# Reading a nanobody interface on a fructose transporter subunit

The target is the IIB subunit of a PTS fructose transporter from Fannyhessea vaginae, possibly one domain of a longer protein. The binder is a nanobody of 118 residues.

Target sequence: MKILGITACTAGVAHTYMAQDAIIQEAKRRGFDVKVETQGMMGIENEIESEDLEGAQLLIVAADIGVENMDRFTDIPTYECGTNDVIAHITDIFDAALKLVN

Starting nanobody: QVQLQESGGGLVQPGGSLRLSCIASGRTSGIDAVGWFRQVPGKERTFVSGIDLINDRTYYVNSVKGRFTISRDRAKNTVYLQMNSLKPEDTAVYYCAAEDLRLASAYWGQGTQVTVSS

Predicted starting complex, target first:
């Protein structure tokens, strides 16, 4: 299974990257392929490109602010939460998000 | 206002160790996370490690797992980065950053140079 993620927080420094790592590590623990874009103080990093959308079955958005360029993801099931949700409750977040996939 | 001061950088041989400190002063009670970042001249600043100060969970990029350990001393308002088994590719300016989600605020230190060279 291939998972995409986007993380963003209000200041765009610590929580953005901690949320990114949490999503990546849980996806790897479950044996999923994963790519997580950050939208932080340094701008968009590790950007999800059109090639990355191929075969992707789920998008997790862990954001405390509005996320840019969401029109890329009109055809993928999307689970939205805050950065602290994935930092503190990553297993529960994944279980809930996976219910959106067939 | 929060001020951060890094210390502990320096010149070390490959395989050596350093411990970085990030000392916070001022209105620190609202800080809920601290991260370490590093920057090589001409490249973007990248995340190295972070600690959630509410639950003490720690986070690491893959390239430093098993070699670096982030920790904190609550009484001293200090976050540490223990760096073991240092490699030349760890050479960078290291910055600590603190985040207060309630105030939507971030604070950065001025950086400390780490140089790993034979």
């Amino acid at each position: 299974m291939k998972i995409l993620g986007i993380t963003a927080c209000t200041a765009g420094v610590a929580h953005t990257y901690m949320a990114q790592d949490a999503i990546i590590q849980e996806a790897k623990r479950r044996g999923f392929d994963v790519k997580v874009e950050t939208q932080g103080m340094m701008g968009i990093e590790n950007e999800i490109e059109s090639e990355d959308l191929e075969g992707a079955q789920l998008l997790i958005v862990a954001a405390d602010i509005g996320v840019e360029n969401m029109d890329r993801f009109t055809d993928i099931p999307t689970y939205e939460c805050g950065t602290n949700d994935v930092i503190a409750h990553i297993t529960d977040i994944f279980d809930a998000a996976l219910k959106l996939v067939n | 206002q929060v001020q951060l001061q890094e210390s502990g950088g320096g010149l070390v041989q490959p395989g050596g160790s350093l411990r970085l400190s990030c000392i916070a002063s001022g209105r620190t009670s609202g800080i809920d996370a601290v991260g370490w970042f590093r920057q090589v001249p001409g490249k973007e600043r990248t995340f190295v490690s972070g600690i959630d100060l509410i639950n003490d969970r720690t986070y690491y990029v893959n390239s430093v797992k098993g070699r670096f350990t982030i920790s904190r001393d609550r009484a001293k308002n200090t976050v540490y980065l223990q760096m073991n088994s240092l490699k030349p590719e760890d050479t960078a300016v290291y910055y600590c950053a603190a985040e207060d989600l309630r105030l939507a605020s971030a604070y950065w230190g001025q950086g400390t140079q780490v140089t790993v060279s034979s």

The site takes in the target's loop from Ala11 to Val13, the following helix with Ala14, His15, Tyr17, Met18 and Asp21, and a neighbouring patch at Ile87 and Ala88. Numbering is sequential along each chain and follows no antibody scheme.

Every structure here is predicted, and every verdict on binding is computed from those structures rather than measured. Each variant changes the nanobody and is compared with the reference, the best design up to that point.

## CDR2, CDR1 and the helix face

The binder's Arg57 rests against the target's Ala88 and hydrogen-bonds to the backbone there and at Ile87. Its Tyr59 lies across the target's Met18, Asp21 and Ile87, also bonding to the Ile87 backbone. If Arg57Lys and Tyr59Phe are made together, does binding suffer?

Result: No, predicted binding improves, and this pair becomes the reference. Lys57 keeps the bond to Ala88, while Phe59 gives up its hydrogen bond and adds contact with the target's Ala22. The binder's Lys65 gains a salt bridge to Asp21. A plain ring may suit this largely greasy patch, though the variant cannot separate the two changes.

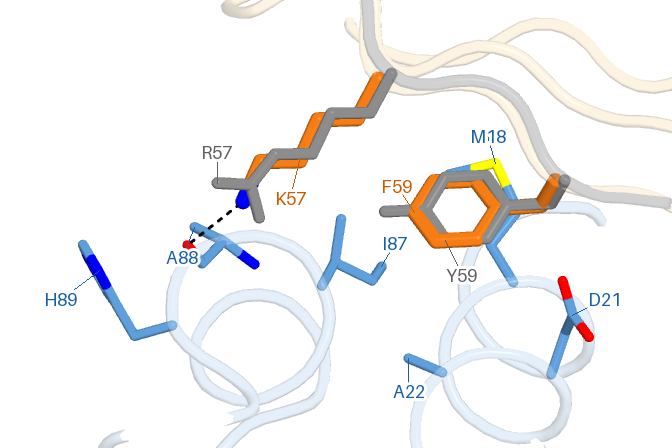
Tyr59Phe and Arg57Lys near the target's Met18, Asp21, Ile87 and Ala88, with old side chains gray, new ones orange and target residues blue. In every panel, a dashed line is a polar contact in that particular model; the text goes by what most predictions agree on, which may be fewer bonds.

Ala33, in CDR1, sits against the target's His15 and Met18. Which way does Ala33Leu shift affinity?

Result: Predicted affinity drops steeply, so the reference stays. The complex cannot be modelled reliably, leaving no new contacts to inspect. Leucine is probably too large for a spot so near the helix.

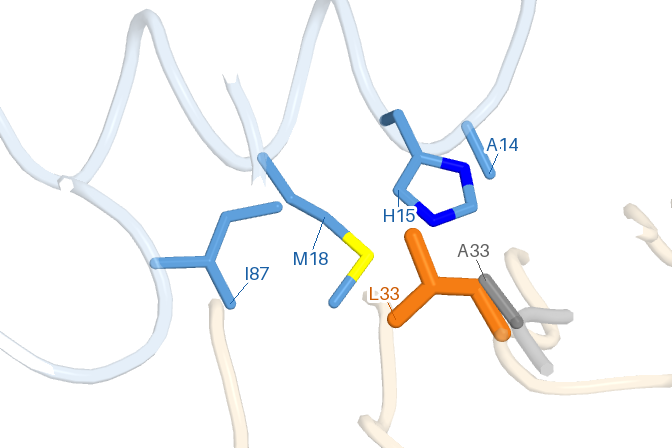
Ala33Leu beside the target's Ala14, His15, Met18 and Ile87.

## CDR3 and the start of the helix

The binder's Glu99 hydrogen-bonds to the target backbone from Gly12 through His15, and to the His15 side chain. Its Ala97 only grazes the target's Val13. Briefly, what do Ala97Glu and Glu99Phe do to binding?

Result: They impair it in the prediction and are dropped. Phe99 touches the target's Ala11, Gly12 and His15 without any hydrogen bonds, while Glu97 picks up backbone bonds to Val13 and Ala14. Backbone NH groups at the start of a helix attract a carboxylate, and supplying one from position 97 may be a poor substitute.

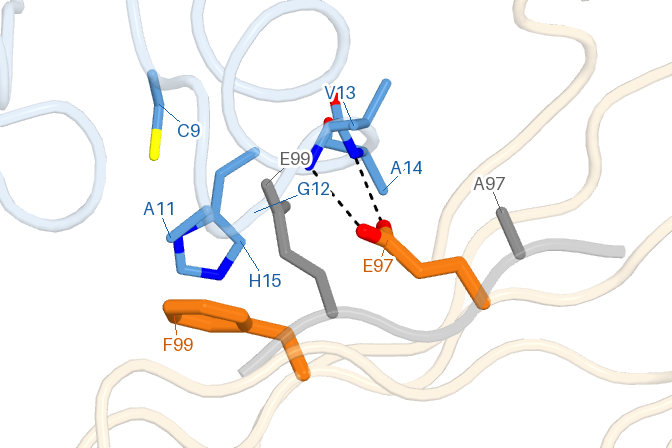
Glu99Phe and Ala97Glu along the target's Ala11 to His15.

With Glu99 still bonded to that stretch, does Glu99Asp make a better, worse or equivalent binder?

Result: A better binder by prediction, and the new reference. Asp99 keeps the bonds to the target's Val13, Ala14 and His15, losing the one to Gly12. The binder's Leu101 and Ala104 now meet the target's Ala11, and Ser105 bonds to it backbone to backbone, although Asp32 loses its bond to His15. The shorter acid plausibly lets CDR3 settle closer to the loop.

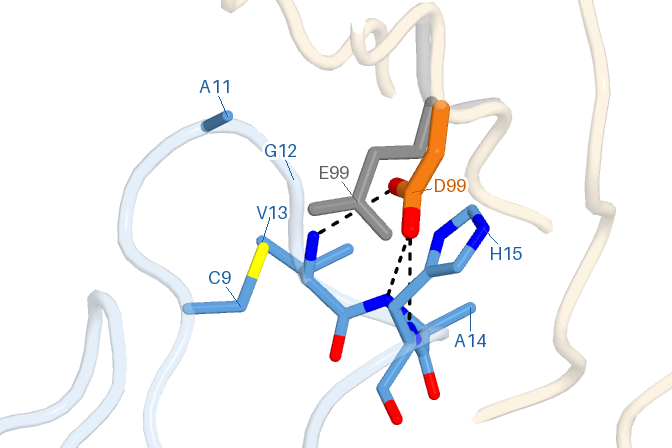
Glu99Asp with the target's Gly12, Val13, Ala14 and His15.

The binder's Leu101 now leans on the target's Ala11 and His15. Should we worry about Leu101Phe?

Result: No, predicted binding is about the same, and the reference keeps leucine. The ring retains His15 and reaches the target's Cys9 and Asp64, but lets go of Ala11. The position seems to have room for bulk, with gains and losses roughly cancelling.

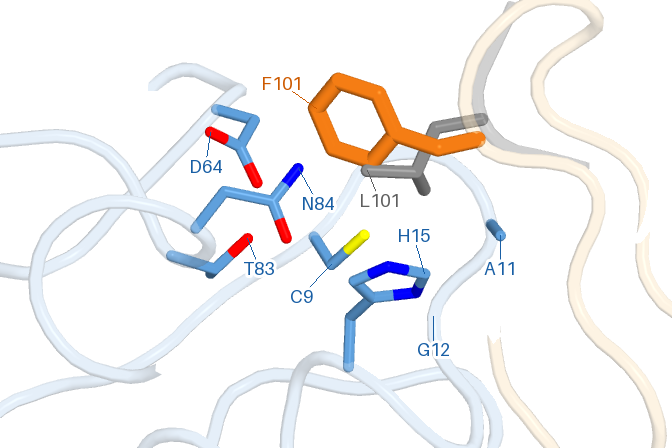
Leu101Phe among the target's Cys9, Ala11, His15 and Asp64.

## Along the helix and its leading loop

The binder's Phe59 covers the target's Met18, Asp21, Ala22 and Ile87, while its Ala106 touches Gly12 and Val13. If Phe59Tyr and Ala106Val are made, does binding suffer?

Result: Yes, predicted binding suffers badly, and neither change is kept. Tyr59 regains the bond to the Ile87 backbone and Val106 additionally reaches the target's Met41, but the binder's Ser105 loses its backbone bond to Ala11. Valine might nudge CDR3 off the loop, though either change could be responsible.

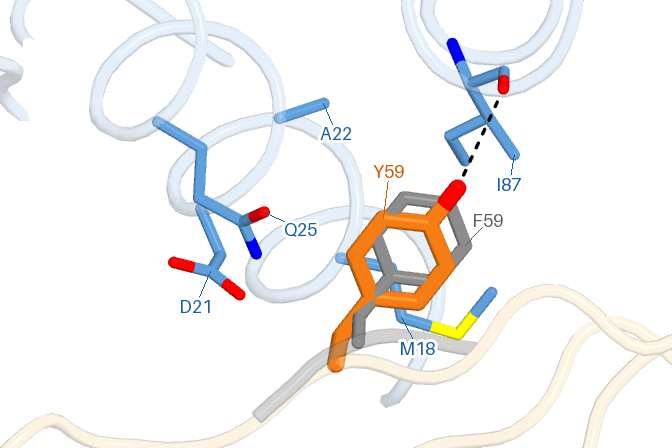
Phe59Tyr against the target's Met18, Asp21, Ala22 and Ile87.

The binder's Gly35 makes only glancing contact with the target's Ala14. In which direction does Gly35Gln move affinity?

Result: Far downward in the prediction, so glycine stays. No dependable binding arrangement emerges. Glycine's lack of a side chain may be what lets the helix approach so closely.

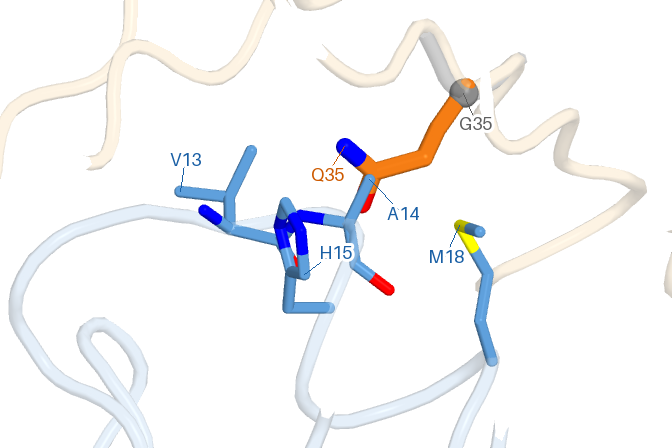
Gly35Gln overlaid on the reference pose, near the target's Val13, Ala14, His15 and Met18.

The binder's Asp32 just brushes the target's His15 and Asn84. In short, how does Asp32Tyr affect binding?

Result: It severely impairs predicted binding and is discarded. The variant finds no convincing placement on the target. Aspartate's faint contacts don't explain so large a loss, though a bulky ring could disturb CDR1.

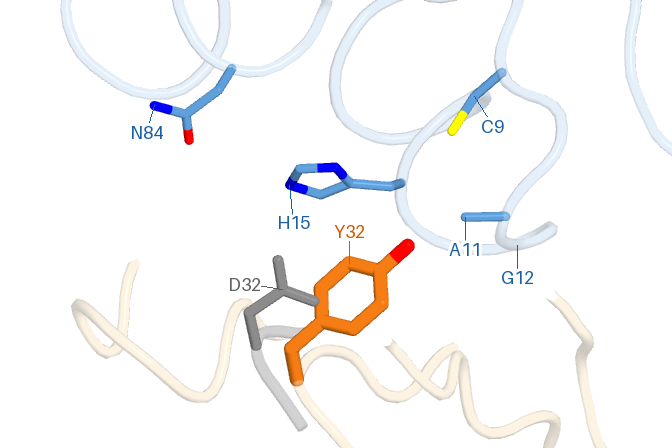
Asp32Tyr near the target's His15 and Asn84.

## CDR2 over Met18 and Ile87

Phe59 still spans the target's Met18, Asp21, Ala22 and Ile87. Is Phe59Tyr on its own better, worse or equivalent?

Result: A much worse binder by prediction, so the reference is unchanged. This change can therefore cause a large loss without Ala106Val. Tyrosine keeps the same neighbours and adds the Ile87 backbone bond, so the contacts don't account for the drop. Perhaps burying the hydroxyl costs more than its bond repays.

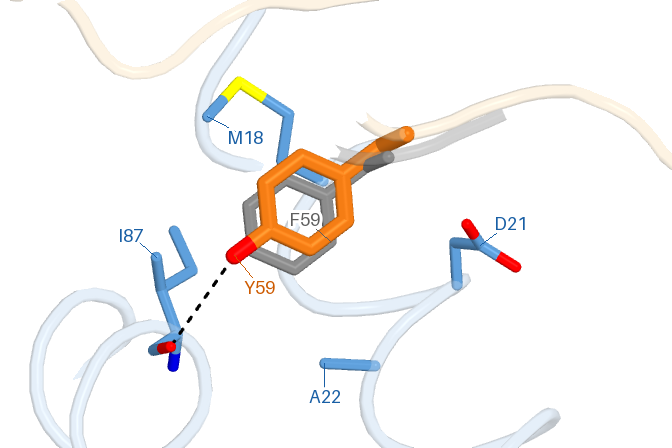
Phe59Tyr facing the target's Met18, Asp21, Ala22 and Ile87.

Starting from the same ring on the same patch, is Phe59Ser cause for concern?

Result: Yes, binding is predicted to worsen, and Phe59 remains. Serine still touches the target's Met18 and hydrogen-bonds to Asp21, but no longer reaches Ala22 or Ile87. The binder's Lys57 also loses its bond to Ala88. Taken with tyrosine, this suggests that nonpolar coverage matters more here than an extra hydrogen bond.

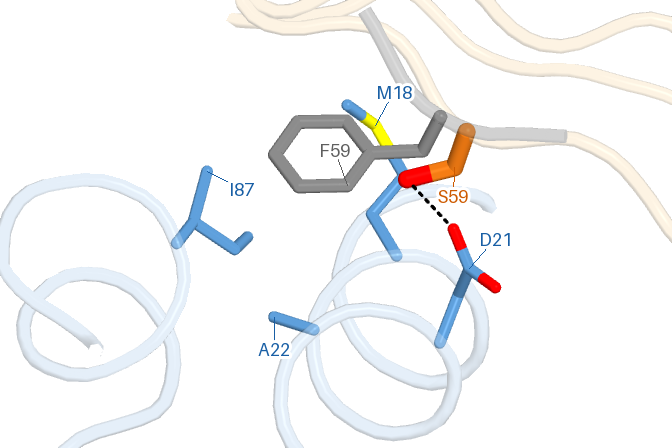
Phe59Ser with the target's Met18, Asp21, Ala22 and Ile87.

The binder's Asp52 rests against the target's Ile87. If it becomes threonine, in Asp52Thr, does binding suffer?

Result: Yes, heavily in the prediction, and aspartate is retained. Threonine touches Ile87 too, so the contacts offer no explanation. Aspartate may help hold CDR2 in shape.

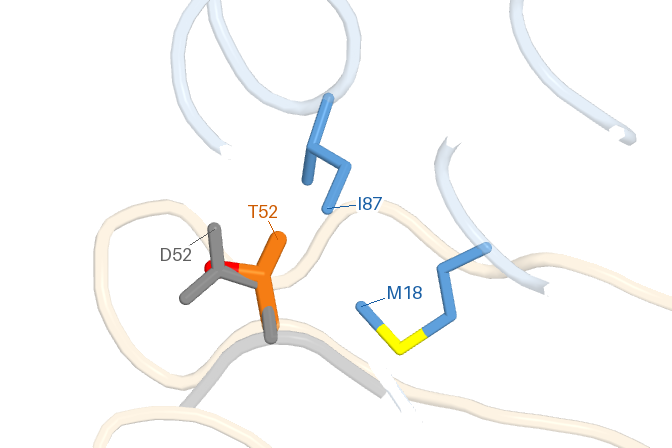
Asp52Thr beside the target's Met18 and Ile87.

## The binder surface facing Ala14, His15 and Met18

The binder's Gly50 skims the target's Met18, and its Asp99 hydrogen-bonds to Val13, Ala14 and His15. Which way do Gly50Ile and Asp99Gln push affinity?

Result: Predicted affinity falls sharply, and both are set aside. The model cannot place this variant with any certainty. Isoleucine could crowd Met18, and glutamine removes the charge at the start of the helix, but their effects cannot be told apart.

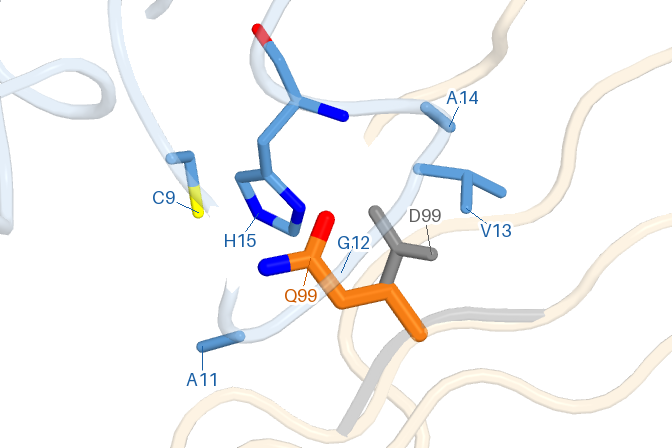
Asp99Gln overlaid on the reference pose, by the target's Gly12, Val13, Ala14 and His15.

Gly50 again has only its light contact with the target's Met18. Briefly, what does Gly50Pro do?

Result: It greatly impairs modelled binding and is not adopted. Proline presses against Met18, and the surrounding contacts rearrange. The binder's Phe47 loses Met18, Asp52 moves from Ile87 to Met18, and Lys57 loses its bond to Ala88. Added bulk or a constrained backbone probably shifts how CDR2 sits.

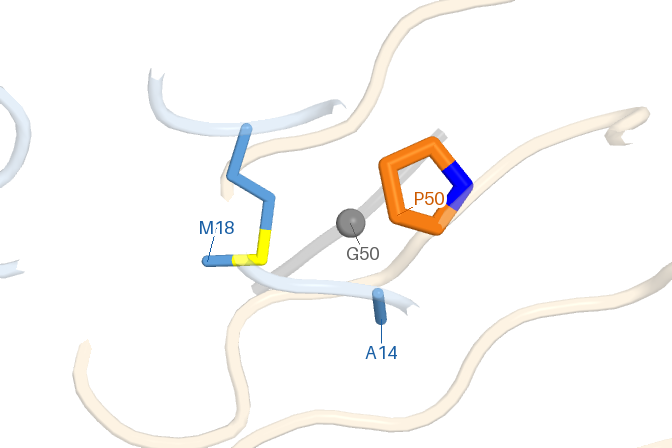
Gly50Pro next to the target's Ala14 and Met18.

In the current reference, the binder's Ala33 contacts the target's Met18. Does Ala33Met give a better, worse or equivalent binder?

Result: A far worse one, as computed, so alanine stays. Methionine also reaches the target's His15 and Ile87, but the binder loses the Lys57 bond to Ala88, along with the Tyr60 backbone bond and Lys65 salt bridge to Asp21. As with leucine, the larger side chain likely stops the surfaces from seating properly.

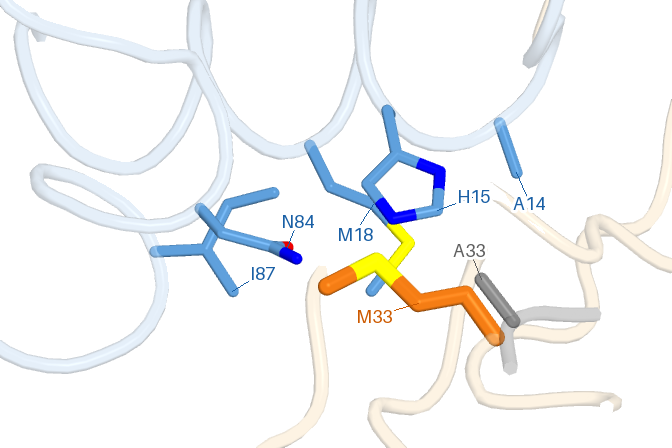
Ala33Met among the target's His15, Met18 and Ile87.

The binder's Gly35 and Ala97 lie at the edge of contact with the target's Ala14 and Val13, respectively. Should we fear for binding with Gly35His and Ala97Glu?

Result: Yes, it is predicted to worsen greatly, and the reference stands. No trustworthy complex is obtained. Histidine may overfill position 35, as glutamine seems to, and Glu97 would put another acid near Asp99. Neither effect is isolated here.

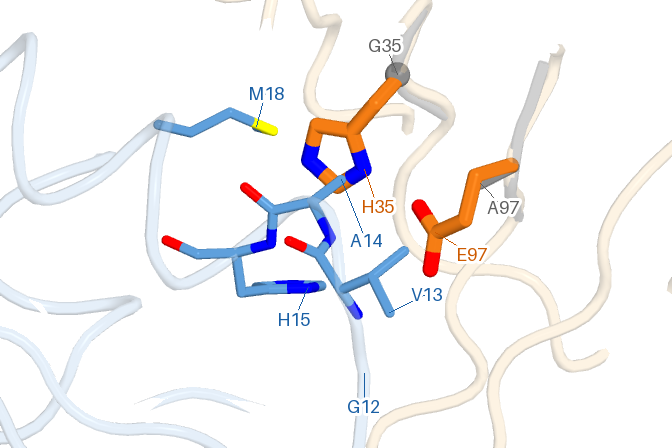
Gly35His and Ala97Glu overlaid on the reference pose, near the target's Val13, Ala14 and His15.

## Around Cys9 and the adjoining helix

The binder's Leu101 lies against the target's Ala11 and His15. If Leu101Met is made, does binding suffer?

Result: No, it is predicted to improve, and this variant becomes the reference. Methionine keeps both neighbours and extends to the target's Cys9. Phenylalanine reaches Cys9 only while giving up Ala11, so a slim, flexible chain seems the better fit.

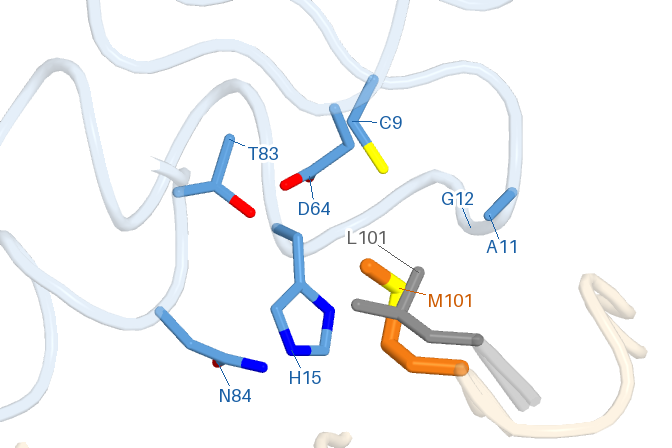
Leu101Met with the target's Cys9, Ala11 and His15.

The binder's Gly35 and Gly50 sit just within reach of the target's Ala14 and Met18, respectively. In which direction do Gly35Tyr and Gly50Phe shift affinity?

Result: Steeply downward in the prediction, and both glycines stay. The variant yields no reliable bound structure. The rings probably take up space the helix needs, consistent with the losses in every variant that enlarges either position.

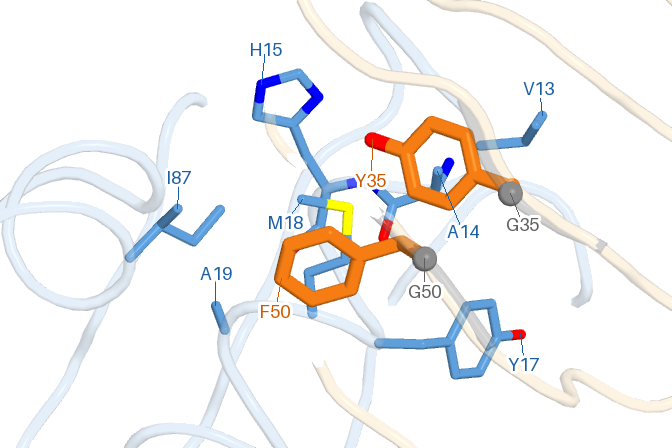
Gly35Tyr and Gly50Phe overlaid on the reference pose, near the target's Ala14, Tyr17 and Met18.

## The whole interface

The best design carries Arg57Lys, Tyr59Phe, Glu99Asp and Leu101Met. It is predicted to bind far better than the starting nanobody, with a confidently modelled interface.

Final nanobody: QVQLQESGGGLVQPGGSLRLSCIASGRTSGIDAVGWFRQVPGKERTFVSGIDLINDKTFYVNSVKGRFTISRDRAKNTVYLQMNSLKPEDTAVYYCAADDMRLASAYWGQGTQVTVSS

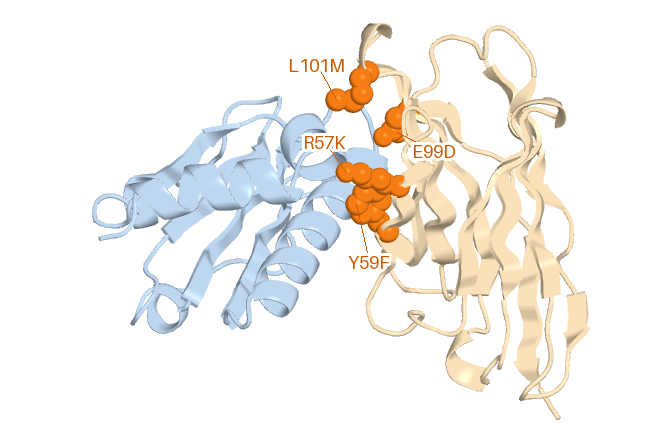
The final complex, with the target pale blue, the binder pale orange and side chains that differ from the start shown as orange spheres.

The predictions favor a short acid at binder position 99, bonded to the target's backbone from Val13 to His15. They favor a flexible nonpolar chain at 101, reaching the target's Cys9, Ala11 and His15, and a ring without a hydroxyl at 59, covering Met18, Ala22 and Ile87.

Around these, the binder's Phe37, Phe47 and Trp108 supply nonpolar surface for the target's Val13, Tyr17, Met18 and Met42. Its Tyr60 and Lys65 hold Asp21, and Ser105 bonds to Ala11, though none of these positions is varied. Lys57 bonds to Ala88, but its benefit is never tested alone.

The predictions also favor keeping the binder's Ala33, Gly35 and Gly50 small, and leaving Asp32 and Asp52 in place. Avoid treating a light contact as an empty pocket, removing the charge at 99, or adding a hydroxyl at 59 for the sake of a hydrogen bond.